# Side-chain replacements in a minibinder against CmtR

An arginine stands out among the leucines and alanines at this site on CmtR, a helix-turn-helix transcriptional regulator from Pseudomonadota. A 65-residue minibinder lays two helices across the site.

Target sequence: MAECLRNLDELSFDLAAEKELAYYAKALAHPARIRLLTVLAAGGCLGSDLVEQLGLAQSTVSEHLRILREAGFVHAEVQHPRTCFSLKPEAVARARELLALMLEQ

Starting binder: SSEERRELIKNLRIFIRFLDALLELVEKREEGTEGIIRELEELAKHEEAMAAGMGDAADIFEANQ

A model of the two together, with the target as the first chain:
């Protein structure tokens, strides 16, 4: 009992943390989405600019942005008729923290 | 295998460096970002490896569910 539970409870990397990390990892498991994070961190905002910088089809970029937004990494501010995308540093920091905890084990 | 585990750990450590650089870039306004942008460009050369590491991590933790 104690040995099985001590690693999960004492280290703050329990089953819930594993599920949260898996959730973020799925969203980040694509090189185009990794590149999108870089562009957004550097100040890229408009969907048309992101499409141009990545050199991918608009529908492909839109799907990548949807995945990142649903995982909490990207905020979309609708300023009709355009949408501005930005990186949510809270989710990046949380994913980084969970990944570091995983590697300490 | 032992070699696969080492490669996974290497890829995840690269990703941690990448995430740290992203956070620094977002936190700084315009001051002192040239070095961070250069580091991000260097880390971007490993985007396939970082994506593979994240895919492996996702698979590992889903198998634990």
């Amino acid at each position: 009992m104690a040995e099985c539970l001590r690693n999960l409870d004492e280290l703050s990397f329990d089953l819930a943390a594993e599920k949260e990390l898996a959730y973020y990892a799925k969203a980040l498991a694509h090189p185009a989405r990794i590149r999108l994070l870089t562009v957004l961190a550097a100040g890229g905002c408009l969907g048309s600019d992101l499409v141009e910088q990545l050199g991918l089809a608009q529908s492909t970029v839109s799907e990548h942005l949807r995945i990142l937004r649903e995982a909490g990494f990207v905020h979309a501010e609708v300023q009709h008729p355009r949408t501005c995308f930005s990186l949510k540093p809270e989710a990046v920091a949380r994913a980084r923290e969970l990944l570091a905890l995983m590697l300490e084990q | 295998s032992s070699e696969e585990r080492r490669e996974l750990i290497k890829n995840l450590r690269i990703f941690i460096r990448f995430l740290d650089a992203l956070l620094e870039l977002v936190e700084k306004r315009e001051e002192g970002t040239e070095g961070i942008i250069r580091e991000l460009e260097e880390l971007a050369k490993h985007e396939e490896a970082m994506a593979a590491g994240m895919g492996d991590a996702a698979d590992i933790f889903e198998a634990n569910q």

Binder helix 1 crosses that arginine, target Arg96, while helix 2 runs past target Pro31 toward Phe13. All structures and outcomes here come from a prediction model, and binding has not been measured. Each round modifies the parent, meaning the best design so far.

## Round 1: I9M + L23A

In binder helix 1, Ile9 touches target Leu103, and Leu23 rests against target Pro89, Val92 and Ala93. Replacing both is predicted to be neutral, and the parent stays. Met9 keeps its partner, while Ala23 only grazes target Val92. A new contact between binder Ile16 and target Leu103 may help offset the loss.

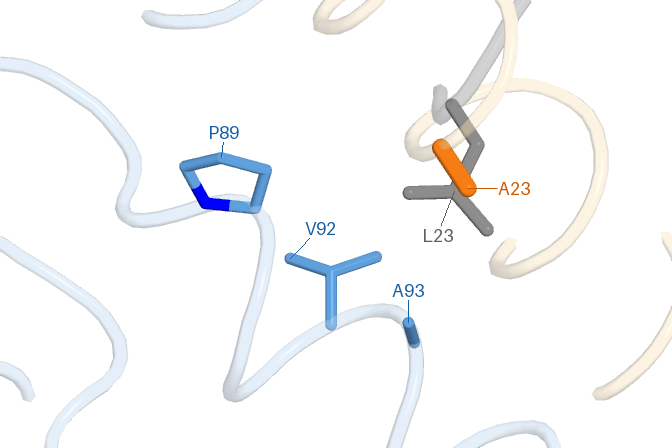
L23A beside target Pro89, Val92 and Ala93, with the old side chain gray, the new one orange and target residues blue. These views use one predicted model apiece and draw its polar contacts as dashes; only those that persist from model to model count as bonds in the text.

## Round 2: E47W + M50F

In binder helix 2, Glu47 touches target Pro31 and forms a salt bridge with Arg35, while Met50 meets target Ile34. The variant ranks lower and is dropped. Trp47 only brushes Ile34, Phe50 finds no lasting partner, and binder Ala51 loses Pro31. The rings may be too bulky here, though neither is tested alone.

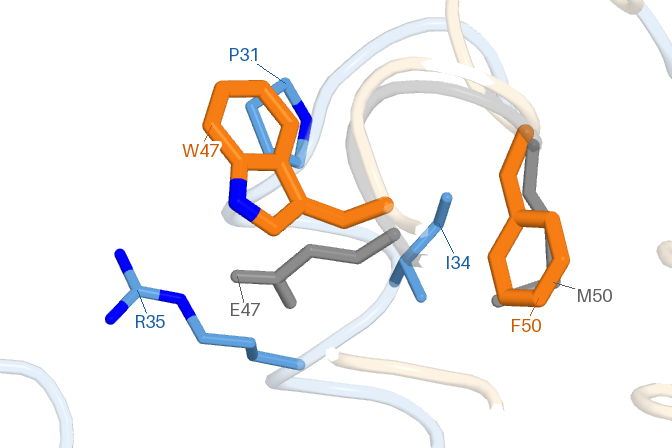
E47W + M50F with target Pro31, Ile34 and Arg35.

## Round 3: M54L

Binder Met54, in helix 2, lies against target Ala25, Leu28, Ala29 and Leu99. Leucine is expected to help, and this variant becomes the parent. Leu54 keeps all but Leu99, and binder Phe61 gains target Ala22. A shorter, less flexible side chain may settle better on this alanine-rich surface.

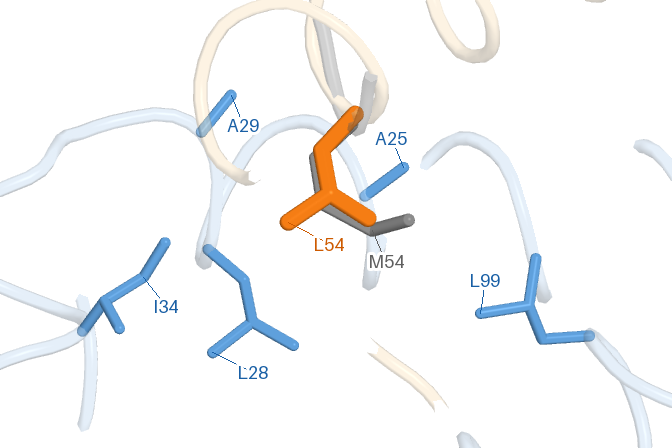
M54L among target Ala25, Leu28, Ala29 and Leu99.

## Round 4: I16D + N64D

Binder Ile16, in helix 1, contacts target Arg96, Leu99 and Ala100; Asn64, ending helix 2, skims target Glu18. The pair is predicted to be deleterious and is discarded. Asp16 forms a salt bridge with Arg96 but gives up the nonpolar packing, and Asp64 makes no steady contact. The likely cost is placing a charge against a hydrophobic patch.

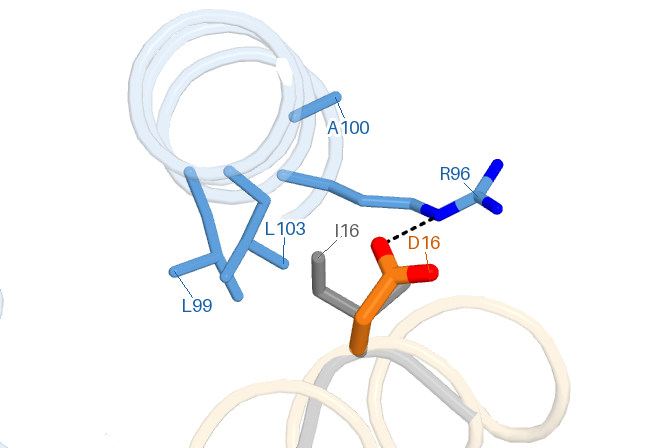
I16D facing target Arg96, Leu99, Ala100 and Leu103.

## Round 5: A58T + N64Y

On binder helix 2, Ala58 sits against target Ala25 and Lys26, and Asn64 hardly reaches target Glu18. These replacements are expected to hurt, so the parent stands. Thr58 retains only Lys26, and Tyr64 has no stable partner. Threonine's branched side chain may suit this close helical contact poorly, but its effect is not isolated.

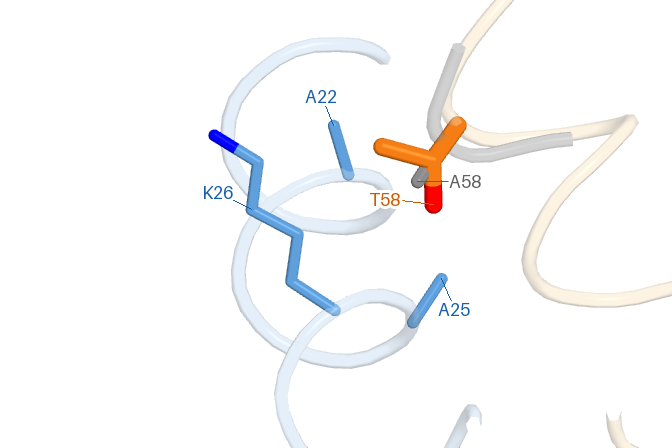
A58T near target Ala22, Ala25 and Lys26.

## Round 6: L22F + L40K

Binder Leu22, in helix 1, touches target Leu37, and Leu40, in helix 2, touches target Thr38. The variant ranks far lower and is set aside. The model cannot place the binder reliably, so there are no new contacts to read. Crowding by the ring or partial burial of the lysine could be responsible.

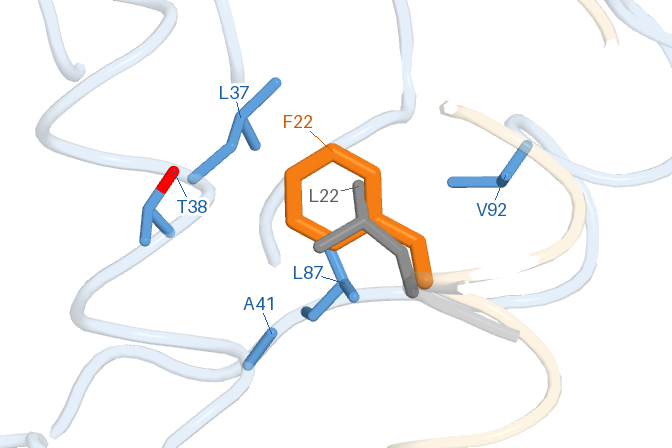
L22F with target Leu37, Thr38, Ala41, Leu87 and Val92.

## Round 7: L8M + E30G

Neither binder Leu8, in helix 1, nor Glu30, in the connecting loop, steadily touches the target. Together the replacements are predicted to be beneficial, and both enter the parent. The new residues also lack steady target contacts, so the interface does not explain the gain.

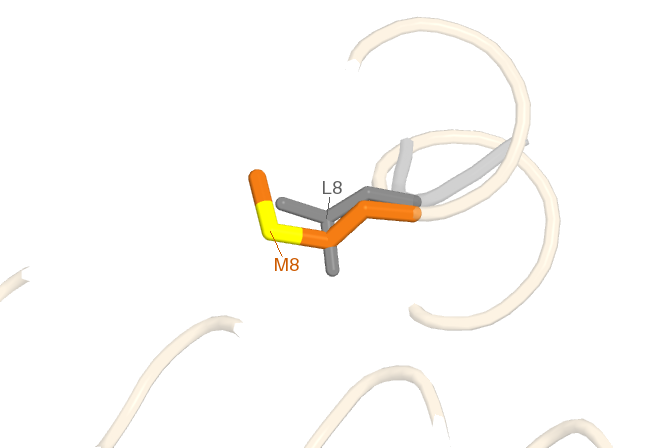
L8M, with no target residue near enough to draw.

## Round 8: R13A

Binder Arg13, in helix 1, grazes target Leu103. Alanine ranks about level and is not adopted. It makes the same faint contact, while binder Ile16 gains Leu103 and binder Phe61 loses target Ala22. The long, charged side chain appears to contribute little.

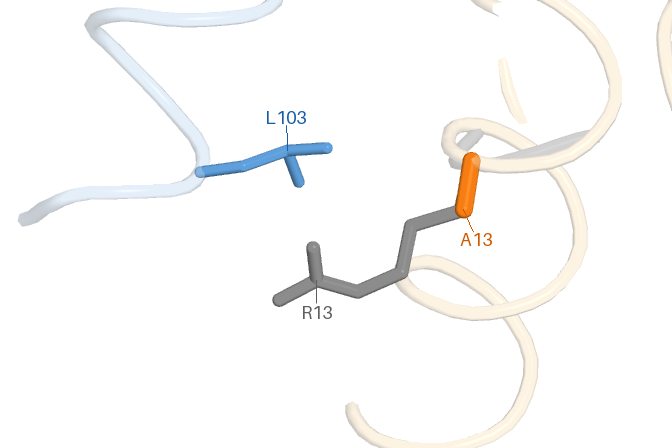
R13A beside target Leu103.

## Round 9: L54F + Q65F

Binder Leu54 covers target Ala25, Leu28 and Ala29, and the terminal Gln65 touches target Lys19. The variant is expected to be a much weaker binder and is dropped. Phe54 keeps the same partners, but Phe65 only brushes target Glu18. On binder helix 1, Leu12 loses target Leu99 and Phe15 loses target Ile34. A ring at 54 may displace that helix, although Q65F could share the blame.

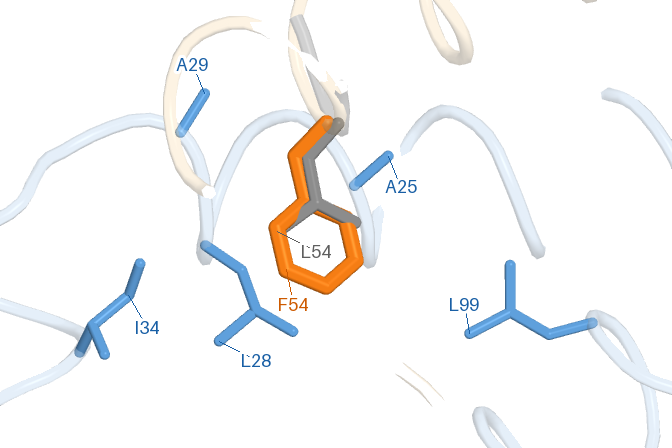
L54F among target Ala25, Leu28, Ala29, Ile34 and Leu99.

## Round 10: E47S

In this parent, binder Glu47 lies on target Pro31 and Ile34 and pairs with Arg35. Serine is predicted to be neutral, leaving the parent unchanged. It preserves the packing without the salt bridge. That bridge thus seems dispensable, which points toward bulk or the loss of Met50 as the problem in round 2.

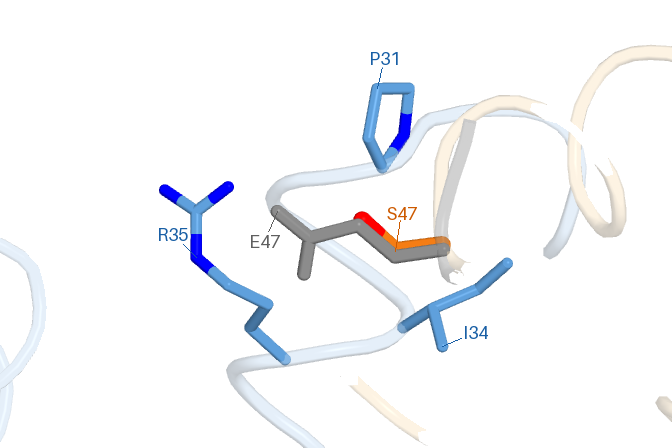
E47S with target Pro31, Ile34 and Arg35.

## Round 11: V26I

Binder Val26, late in helix 1, meets target Ala41 and Pro89. The ranking hardly moves, and valine stays. Ile26 also reaches target Leu87, but extra packing at this edge apparently adds little.

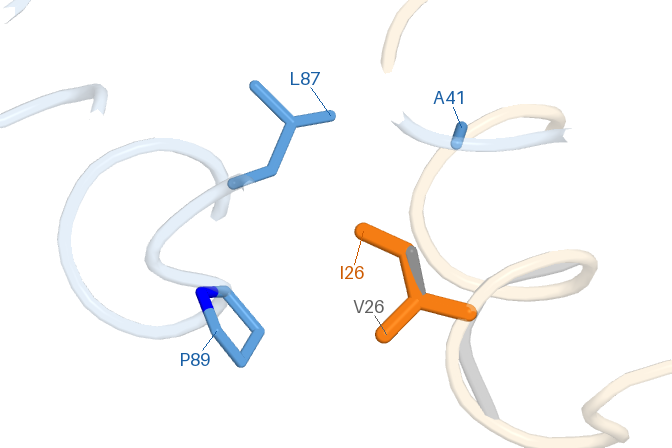
V26I near target Ala41, Leu87 and Pro89.

## Round 12: A44L + F61L

In binder helix 2, Ala44 has no steady partner, whereas Phe61 contacts target Phe13, Glu18, Leu21, Ala22 and Met102. The pair ranks higher and is carried forward. Leu44 reaches target Ile34, Arg35 and Thr38, and Leu61 keeps every partner of the ring. Binder Leu22 also gains target Thr38, and binder Ala57 gains Met102. Filling vacant space at 44 is a plausible cause, though the replacements are not separated.

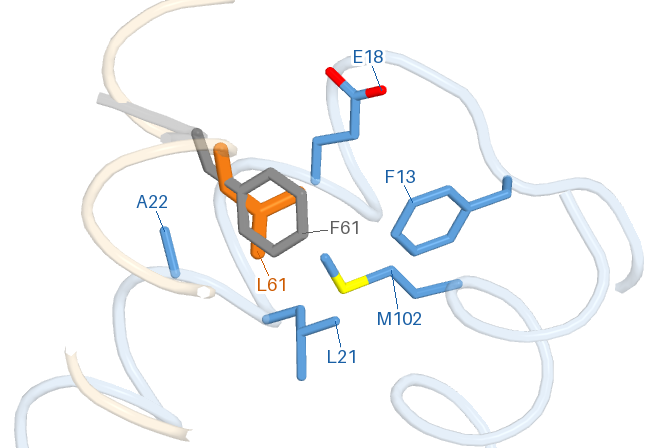
F61L among target Phe13, Glu18, Leu21, Ala22 and Met102.

## Round 13: A57F + N64A

Binder Ala57, in helix 2, touches target Met102, and Asn64 skims target Glu18. No clear change is expected, so the parent is retained. Phe57 adds target Leu21 and Leu99, while Ala64 has no lasting contact. Losses elsewhere, including binder Leu61 against target Phe13, may cancel the gain.

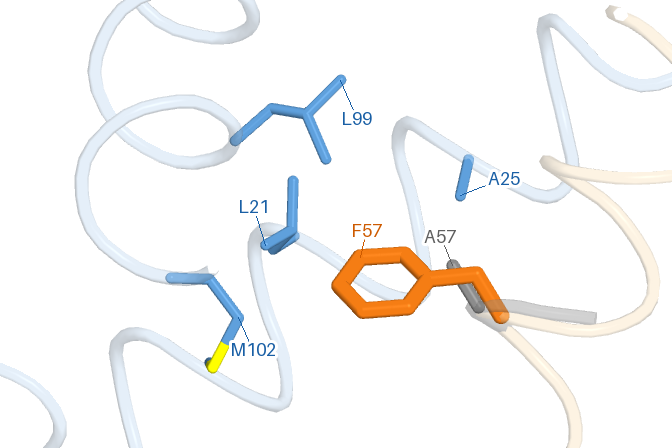
A57F with target Leu21, Ala25, Leu99 and Met102.

## Round 14: L25A + E48D

Binder Leu25, in helix 1, covers target Ala41 and Ala42; Glu48, in helix 2, touches target Pro31. Shortening both is predicted to be neutral, and neither replacement is kept. Their contacts become faint, but binder Leu22 picks up target Ala41 and Leu87, and binder Ile37 reaches Ala42. These neighbors may compensate.

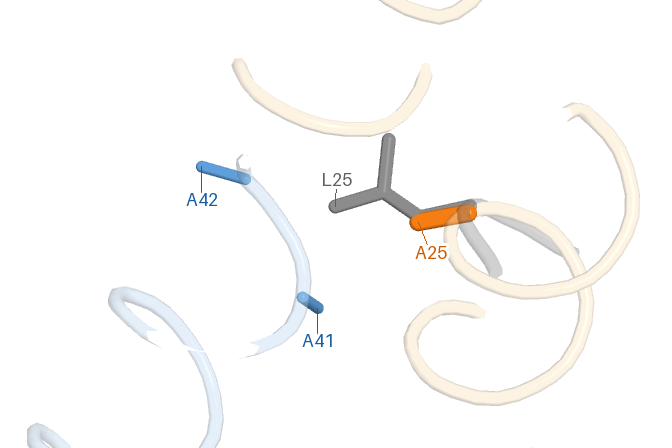
L25A beside target Ala41 and Ala42.

## Round 15: R13H + L19M

In binder helix 1, Arg13 brushes target Leu103, and Leu19 rests on target Val92 and Arg96. The variant ranks alongside the parent, which stays. His13 packs against Leu103 and Met19 adds target Ala95, while binder Phe15 loses target Leu99. This looks like an even trade.

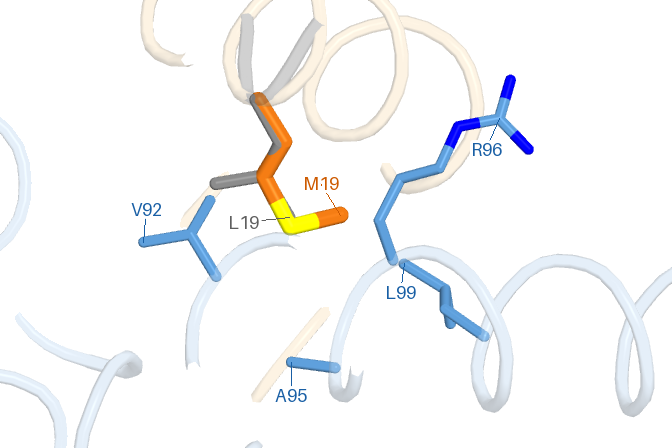
L19M with target Val92, Ala95, Arg96 and Leu99.

## Round 16: F18Y + E62D

Binder Phe18, in helix 1, lies on target Ile34 and Leu37; Glu62, in helix 2, pairs with target Lys26. The replacements are expected to neither help nor hurt and are not adopted. Tyr18 keeps the packing and adds hydrogen bonds to target Thr38 and the backbone of Ile34 and Thr38. Asp62 preserves the salt bridge. The new bonds may only repay the cost of taking the hydroxyl out of water.

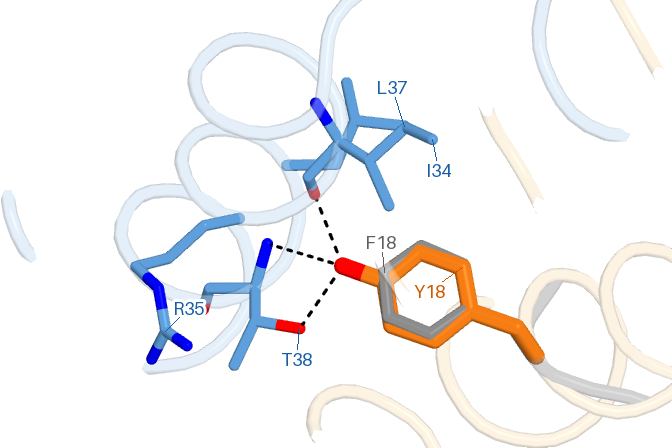
F18Y near target Ile34, Arg35, Leu37 and Thr38.

## Round 17: L19F

Binder Leu19 contacts target Val92 and Arg96. Phenylalanine is predicted to be neutral, and leucine remains. The ring extends to target Leu28 and Leu37, but binder Phe18 loses Leu37. As with methionine, packing seems to be redistributed without net benefit.

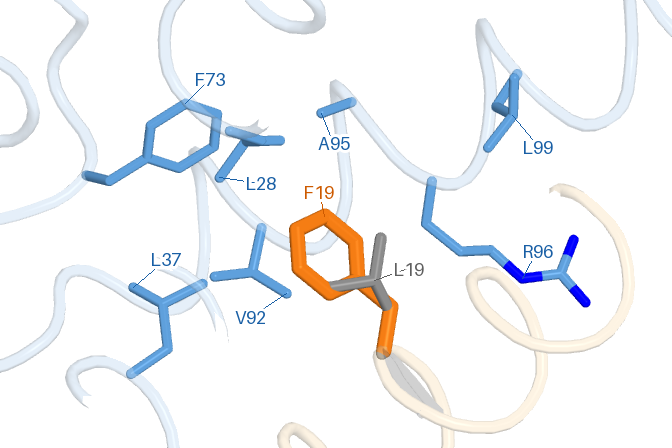
L19F among target Leu28, Leu37, Val92 and Arg96.

## What the predictions favor

The best design is the round 12 variant, L8M + E30G + A44L + M54L + F61L. It ranks far higher than the start, with a confidently modelled interface.

Final binder: SSEERREMIKNLRIFIRFLDALLELVEKRGEGTEGIIRELEELLKHEEAMAAGLGDAADILEANQ

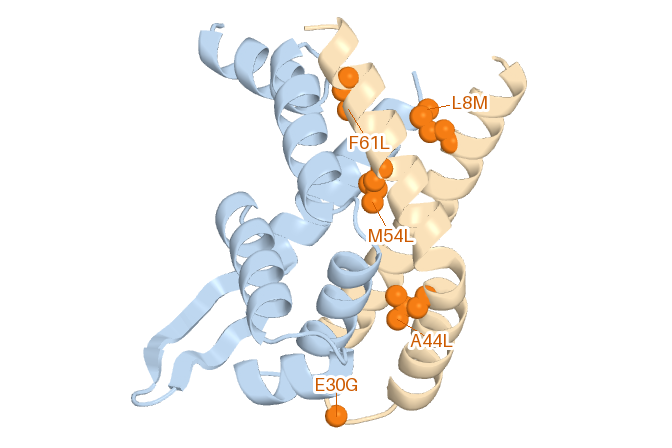
The final complex, with the target pale blue, the binder pale orange and side chains that differ from the start as orange spheres.

The predictions favor a broad nonpolar face on both binder helices. On helix 1, Leu12, Phe15 and Ile16 meet target Leu99, while Phe18 and Leu22 cover target Leu37. Position 19 accepts leucine, methionine or phenylalanine. On helix 2, leucine is preferred at 54, against target Ala25, Leu28 and Ala29, and leucines at 44 and 61 are favored as a pair. Binder Asp20 and Glu62 complement target Arg96 and Lys26, though neither charge is tested by removal; the bridge to target Arg35 appears optional.

The changes to avoid, all inferred from paired replacements, are charges at binder positions 16 and 40, aromatic rings at 22, 47, 50 and 54, and threonine at 58. Extra contacts alone often leave the ranking unchanged, so the predictions favor medium-sized hydrophobic side chains that fill open space without displacing their neighbors.